Client: The target is NikR, a nickel-responsive transcriptional regulator from Methylocystis: MSSERSGHLNHRLTISVDDQFIRALQAYMKARRYAGVSEAIRDLAWRAFMEVEIAVSEDEKCMAALAYAYDFKTRNLASRLSGLYAESELVVSVSKSQSSARKFVEVAILKGQRKDVEQFAKKILAERGVTDGQLSLFRI

The starting minibinder is: MKKILDELIKKIKKADISEIKSLVAELNKALDEYAASDEADADAAFKTVFVKLSEFNDAVAEKIDDADDDGYVAQETFKLPNGKTAGKIIYSPN

Predicted starting complex, target first:
Amino acid sequence: MSSERSGHLNHRLTISVDDQFIRALQAYMKARRYAGVSEAIRDLAWRAFMEVEIAVSEDEKCMAALAYAYDFKTRNLASRLSGLYAESELVVSVSKSQSSARKFVEVAILKGQRKDVEQFAKKILAERGVTDGQLSLFRI
Amino acid sequence: MKKILDELIKKIKKADISEIKSLVAELNKALDEYAASDEADADAAFKTVFVKLSEFNDAVAEKIDDADDDGYVAQETFKLPNGKTAGKIIYSPN
Repeated sequence: MSSERSGHLNHRLTISVDDQFIRALQAYMKARRYAGVSEAIRDLAWRAFMEVEIAVSEDEKCMAALAYAYDFKTRNLASRLSGLYAESELVVSVSKSQSSARKFVEVAILKGQRKDVEQFAKKILAERGVTDGQLSLFRI
Repeated sequence: MKKILDELIKKIKKADISEIKSLVAELNKALDEYAASDEADADAAFKTVFVKLSEFNDAVAEKIDDADDDGYVAQETFKLPNGKTAGKIIYSPN
């Protein structure tokens, strides 16, 4: 990944975004003093790319921390999350703490092959109402 | 263990906010006694304990929210090295 960042810009992308996205991007740029939209988006994307480049092979066993927030009053979300956890054999522990009147921050410690851990995390983080998701992988 | 958890879930759903502390203590005691026992199917125990603790935890969170209270609730559910499930509800009234 890092060796592919030569600093030479020879590709152009066009994306359509909604008003919520633009407001969030503008707030982010102001807080971090970005002058250009393209630079801010590239930096955000590279942070995501770097998180994916883990030195753990797909078949190697690992442990992971899966963290996110959710609104527990979102229709059926709490029960859907509980169901996903109950169906998985990867889960070592789950902790959640109320962060506000309607929100929890939840952290799961997972253990298994990287591919299985990533697939499970993807299911959790794809649920509507789950936000601020992060997955950290650890060699064991 | 499931029967005890189901009874406590019914109690917390009907309880007022002043009863939360004692019901959480009762739940945590039941969880400790289960973890210390020699009987359990580890895989079935995790599914059951996690789901029931989540129900109890969410009921406490609902009461805190409805009362516009400053309290907080947290849940921990985890597998012990011997494969048994342990858990705890942490309630801060302030």

Consultant: All structures and binding effects here are computed, and would need confirming by experiment.

Client: In the binder's third helix, F50 rests against target S82, Y85 and V94, and D58 forms a salt bridge with target K96. Does F50Y/D58P reduce binding?

Consultant: Yes, sharply, in the prediction, and no reliable complex emerges. Proline probably disrupts the helix, though the tyrosine may contribute.

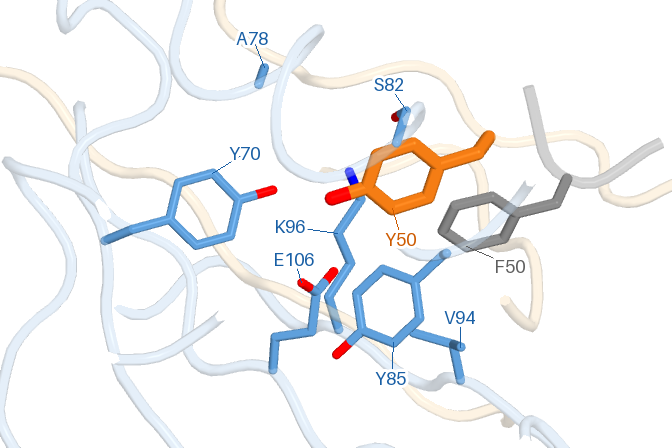
F50Y laid onto the starting pose near S82, Y85 and V94, with the old side chain gray, the new orange and target residues blue. These views use one predicted model apiece and draw its polar contacts as dashes; some don't hold up in repeat predictions, and the text doesn't count them.

Client: Binder D66 pairs with target K73, and F78, in the binder's first strand, touches target S93. Does D66N/F78K compromise binding?

Consultant: No, it's predicted to roughly match the start, which remains the incumbent. N66 hydrogen-bonds to K73 and K78 still meets S93, so neither the charge nor the ring seems essential.

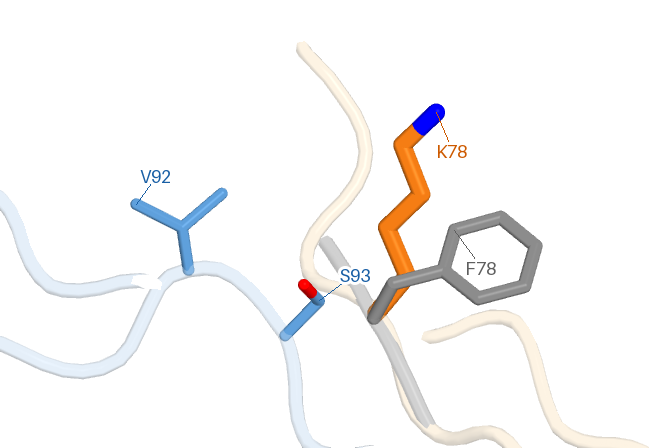
F78K beside target V92 and S93.

Client: Binder D58 and D66 pair with the target lysines, while E76 grazes target V94 and S95. Any binding benefit from D58N/D66T/E76A?

Consultant: None. It's a large predicted liability, with no dependable pose. Removing both salt bridges together may be too costly, but no edit is isolated.

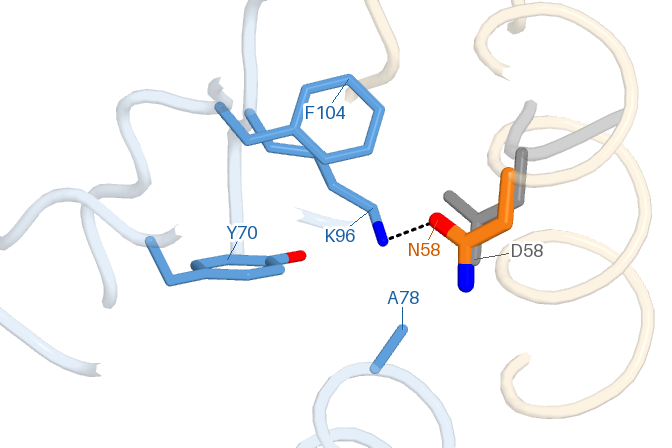
D58N near target K96 and F104.

Client: Binder G71 and Y72 skim target Q98, T77 makes a backbone hydrogen bond with target V94, and F78 meets S93. Does G71A/Y72K/T77V/F78E reduce affinity?

Consultant: No, predicted affinity increases, and this becomes the incumbent. K72 lies against Q98, while V77 and E78 preserve the earlier contacts. Valine suits a strand and lysine's reach may help, but the credit is shared.

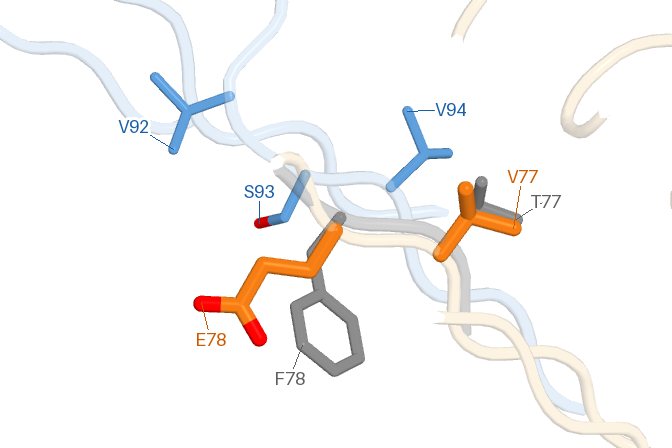
T77V and F78E along target V92, S93 and V94.

Client: Binder F46 touches target V91, N57 touches K96, and E62 brushes F72 and K73. Comment on whether F46I/N57F/E62D favours binding.

Consultant: It disfavours binding in the model. F57 adds target F104 and D62 meets F72, but I46 loses V91 and binder V73 loses F104. The new ring may simply displace existing packing.

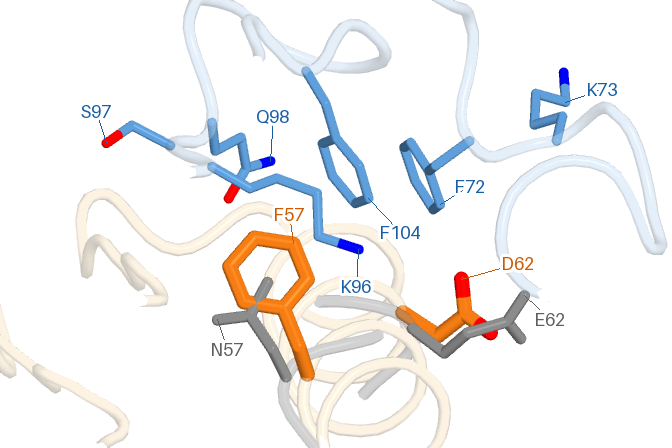
N57F and E62D near target F72, K73, K96 and F104.

Client: Binder S54 is just within reach of target S82 and K96. K72 meets Q98, A74 meets S97, and Q75 lies against K96, bonded backbone to backbone. Does S54Q/K72L/A74S/Q75W hold on more tightly?

Consultant: Seemingly not; its predicted grip loosens. Q54 reaches target A78 and S82 and hydrogen-bonds to K96, and the edited strand keeps its partners, but binder N57 loses K96. Larger side chains may crowd that lysine.

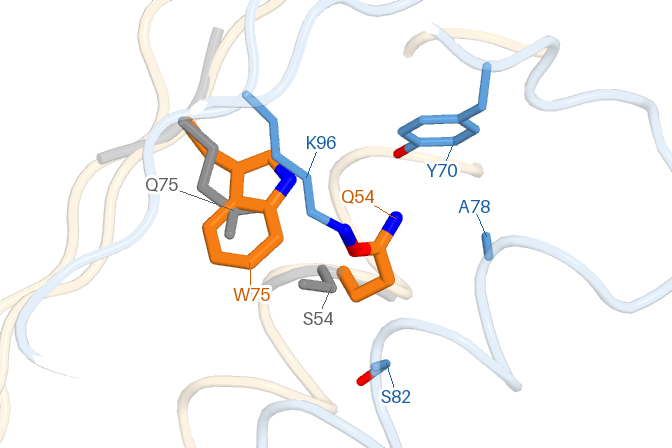
Q75W and S54Q around target A78, S82 and K96.

Client: L31, in the binder's second helix, has no lasting target contact, and D58 pairs with K96. Does L31M/D58T reduce binding?

Consultant: No, it greatly increases predicted binding, giving a new incumbent. M31 stays off the interface, T58 only brushes target F72 and A78, and K96 now hydrogen-bonds to binder S54. The salt bridge is evidently dispensable. Threonine may suit these nonpolar neighbours better than aspartate or asparagine, though M31 could act indirectly.

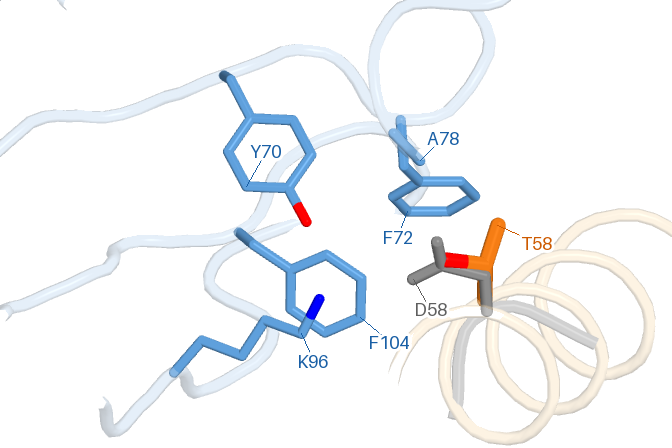
D58T near target F72, A78 and K96.

Client: Binder E62 now touches target F72, K72 touches Q98, and E76 skims V94 and S95. Does E62F/K72R/E76S compromise binding relative to the incumbent?

Consultant: No, it's a predicted improvement and is carried forward. F62 lies against target F72 and K73, R72 spans Q98 and S100, and S76 remains peripheral. Plausibly the ring suits its aromatic neighbour and the lysine's hydrocarbon stem, while arginine covers more polar surface.

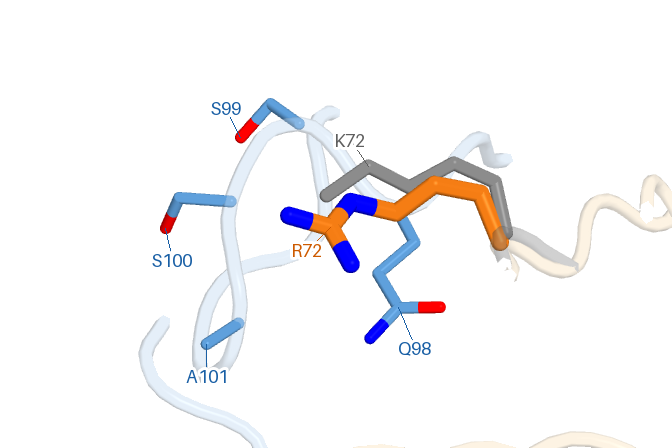
K72R beside target Q98 and S100.

Client: Binder A61 nestles against target F72 and F104, and E78 meets S93. Any binding benefit from A61D/E78M?

Consultant: None. Predicted binding falls steeply, without a trustworthy pose. Position 78 has accepted varied side chains, so I suspect the charge placed against two phenylalanines.

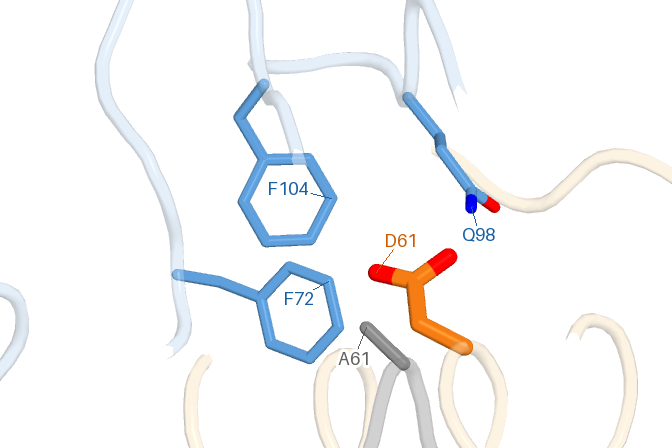
A61D near target F72 and F104.

Client: Binder F62 covers target F72 and K73, and R72 covers Q98 and S100. Does F62E/R72K reduce affinity?

Consultant: Yes, predicted affinity drops heavily. E62 retains only F72, and K72 only Q98. Because S76 stays, this suggests the earlier gain came from F62, R72 or both.

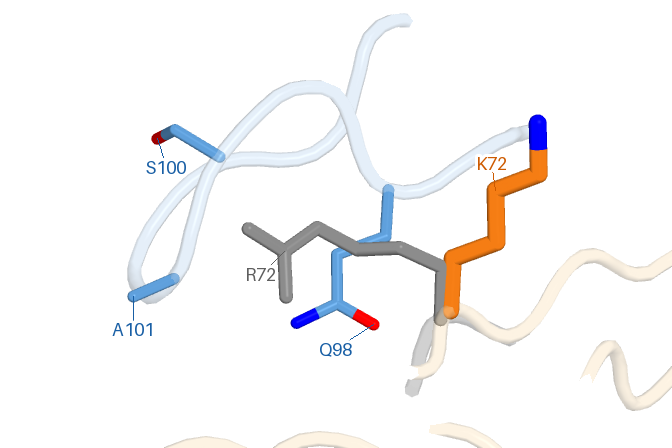
R72K beside target Q98 and S100.

Client: Binder D43 sits near the like-charged target E89, V51 touches S82, S54 hydrogen-bonds to K96, and V77 pairs with V94. Comment on how D43R/V51D/S54V/V77R affects binding.

Consultant: It strongly disfavours predicted binding, leaving no credible pose. Any relief of repulsion at E89 may be outweighed by burying a charge at 51 and removing the hydroxyl at 54.

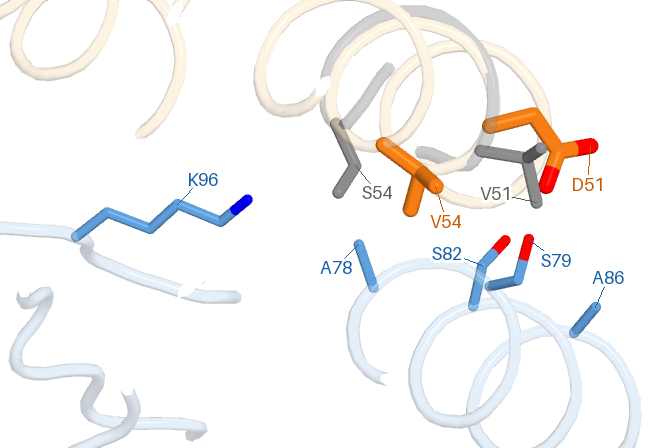
S54V and V51D near target S82 and K96.

Client: Binder F50 contacts target S82, Y85 and V94, F62 contacts F72 and K73, and R72 contacts Q98 and S100. Does F50Y/F62E/R72K hold on more tightly?

Consultant: Seemingly not; its modelled grip loosens greatly. Y50 keeps its partners and hydrogen-bonds to target E106, but K73 and S100 slip from positions 62 and 72 again. That pair was already costly, so tyrosine fails to rescue it without being shown harmful itself.

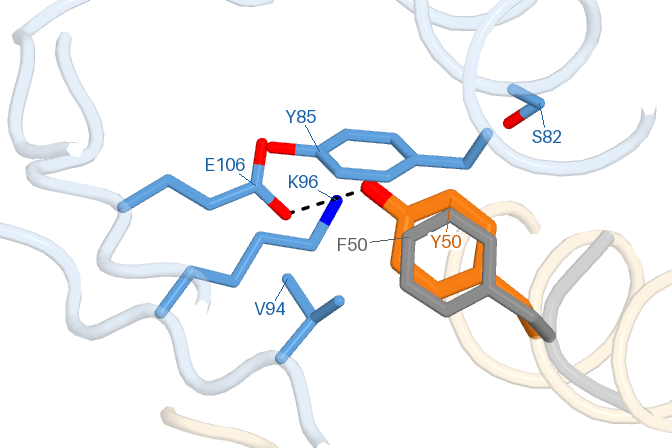
F50Y among target S82, Y85, V94 and E106.

Client: Binder F50 occupies that same patch, I64 grazes target Q98, and V77 pairs with V94. Does F50V/I64T/V77L reduce binding?

Consultant: No, predicted binding holds, and the incumbent stays. V50 trades its partners for target A86, T64 remains marginal, L77 keeps the backbone bond, and binder N57 gains F104. The ring at 50 appears replaceable.

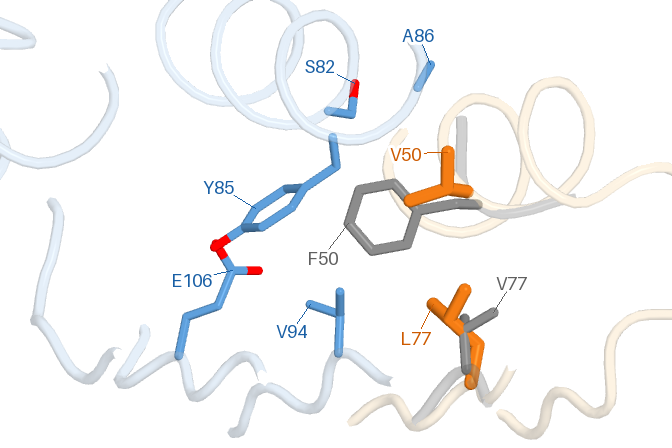
F50V and V77L near target Y85, A86 and V94.

Client: Starting again from binder F50 on target S82, Y85 and V94, and R72 on Q98 and S100, does F50W/R72G compromise binding?

Consultant: Yes, severely, by prediction. W50 loses S82, G72 hardly reaches Q98, and binder D66 loses its salt bridge to K73. Tryptophan may be too bulky, or glycine may loosen the strand.

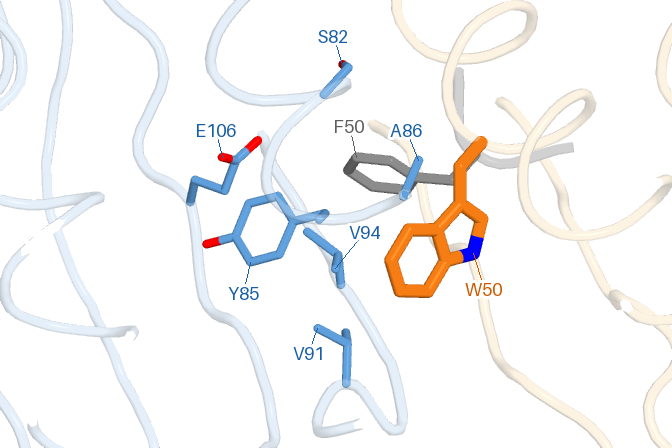
F50W near target S82, Y85 and V94.

Client: Binder S76 skims target V94 and S95, and V77 bonds to V94's backbone. Any binding benefit from S76E/V77T?

Consultant: No predicted benefit, no harm, so the incumbent stands. Both restored residues make the same contacts, as expected where pairing depends on the backbone.

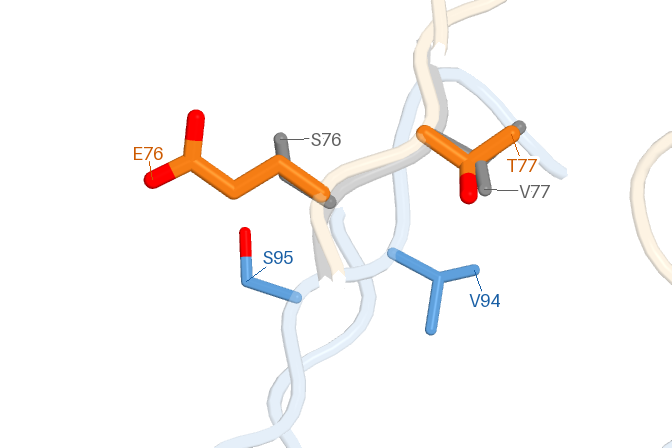
V77T and S76E beside target V94 and S95.

Client: Binder F50 meets target S82, Y85 and V94, A71 brushes Q98, and R72 meets Q98 and S100. Does F50I/A71M/R72F reduce affinity?

Consultant: No, computed affinity seems steady, and the incumbent is kept. I50 retains S82 and Y85, while M71 and F72 only skim Q98. Binder N57 gains K96, but D65 loses A101 and D66 its salt bridge. Arginine seems replaceable in this combination, though the contacts don't explain why.

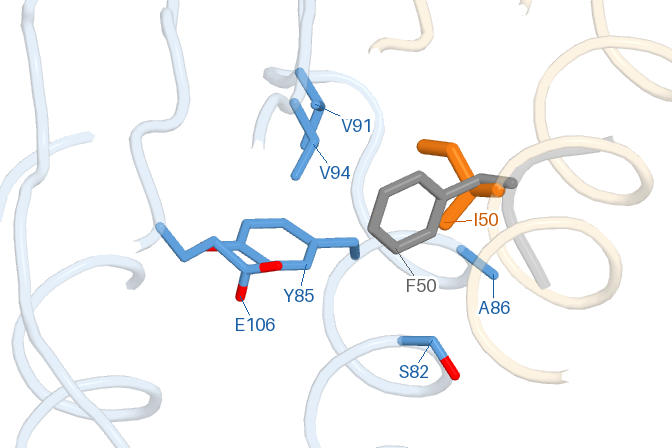
F50I near target S82, Y85 and V94.

Client: Binder N57 grazes target K96 and F104, A61 touches F72 and F104, F62 touches F72 and K73, and A74 touches S97. Comment on whether N57S/A61E/F62Y/A74I favours binding.

Consultant: It strongly disfavours binding in the model. Positions 61, 62 and 74 keep their partners, S57 replaces S54 in hydrogen-bonding to K96, and binder D65 gains a salt bridge to target R102. Despite that, an acid against the phenylalanines is again a likely cost.

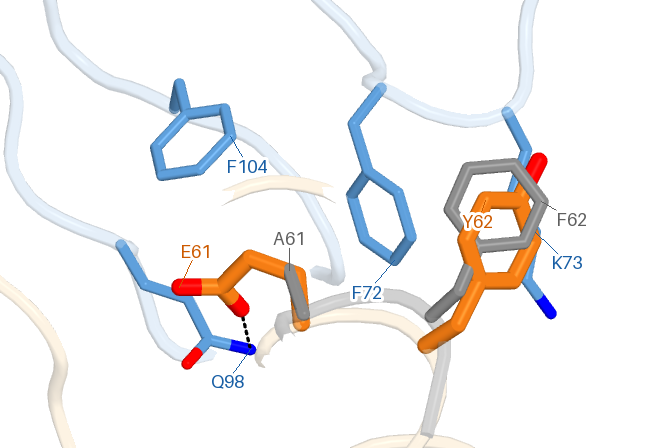
A61E and F62Y near target F72, K73 and F104.

Client: Binder M31 is off the interface, N57 grazes target K96 and F104, and Q75 and V77 pair with K96 and V94. Does M31L/N57M/Q75F/V77T hold on more tightly?

Consultant: Seemingly not; its predicted grip loosens. M57 reaches K96, S97 and F104, and the backbone bonds persist, but binder V73 loses F104, as it did with F57. Bulk at 57 may compete for that ring, although F75 or L31 could also matter.

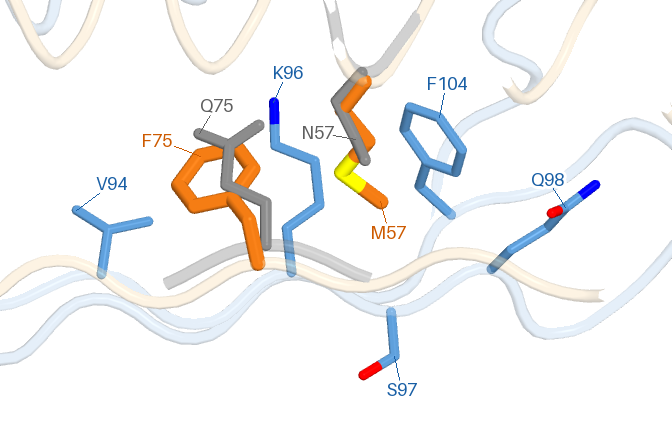
Q75F and N57M near target K96, S97 and F104.

Client: Binder R72 lies along target Q98 and S100, and Q75 along K96. Does R72V/Q75R reduce binding?

Consultant: Yes, predicted binding falls drastically, with no convincing pose. Valine probably cannot reach S100, and R75 may repel K96.

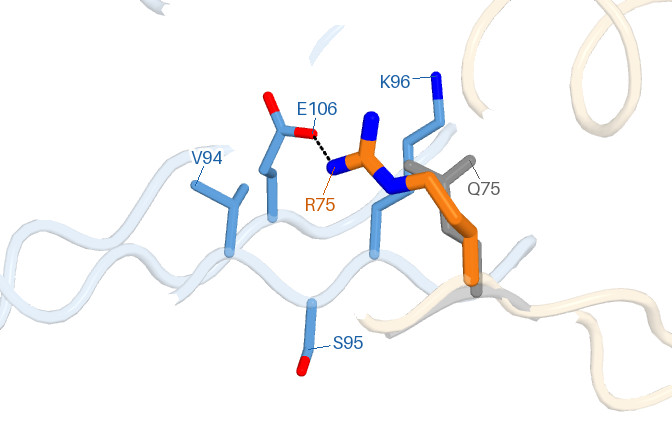
Q75R near target V94, S95 and K96.

Client: Which design comes out best overall?

Consultant: The incumbent, carrying L31M/D58T/E62F/G71A/Y72R/E76S/T77V/F78E. It has a confidently modelled interface and far better predicted binding than the start: MKKILDELIKKIKKADISEIKSLVAELNKAMDEYAASDEADADAAFKTVFVKLSEFNTAVAFKIDDADDDARVAQSVEKLPNGKTAGKIIYSPN

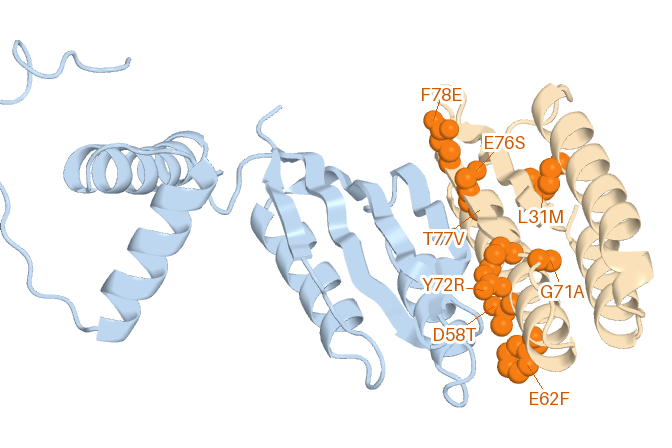
The final complex, with the target pale blue, the binder pale orange and changed side chains as orange spheres.

Client: What does this target want from a binder?

Consultant: The predictions favour a strand and a helix working together. Binder V73, Q75, V77 and K79 pair through their backbones with target Q98, K96, V94 and V92. Positions 76 to 78 tolerate several side chains, while glutamine is favoured at 75 and arginine at 72, where it reaches S100.

On the helix, they favour small, nonpolar A61 against target F72 and F104, with aromatic F62 alongside. Position 50 takes phenylalanine, isoleucine or valine, flanked by F46 on target V91 and V51 on S82. Target K96 is served by S54's hydroxyl, with threonine preferred at 58. D65 and D66 pair with target K73, though the latter salt bridge is expendable.

The predictions argue against acids at 61, proline in the helix, bulk at 57 or 75, and undoing F62 and R72 together. Most of these lessons come from combined edits, so individual causes remain inferences.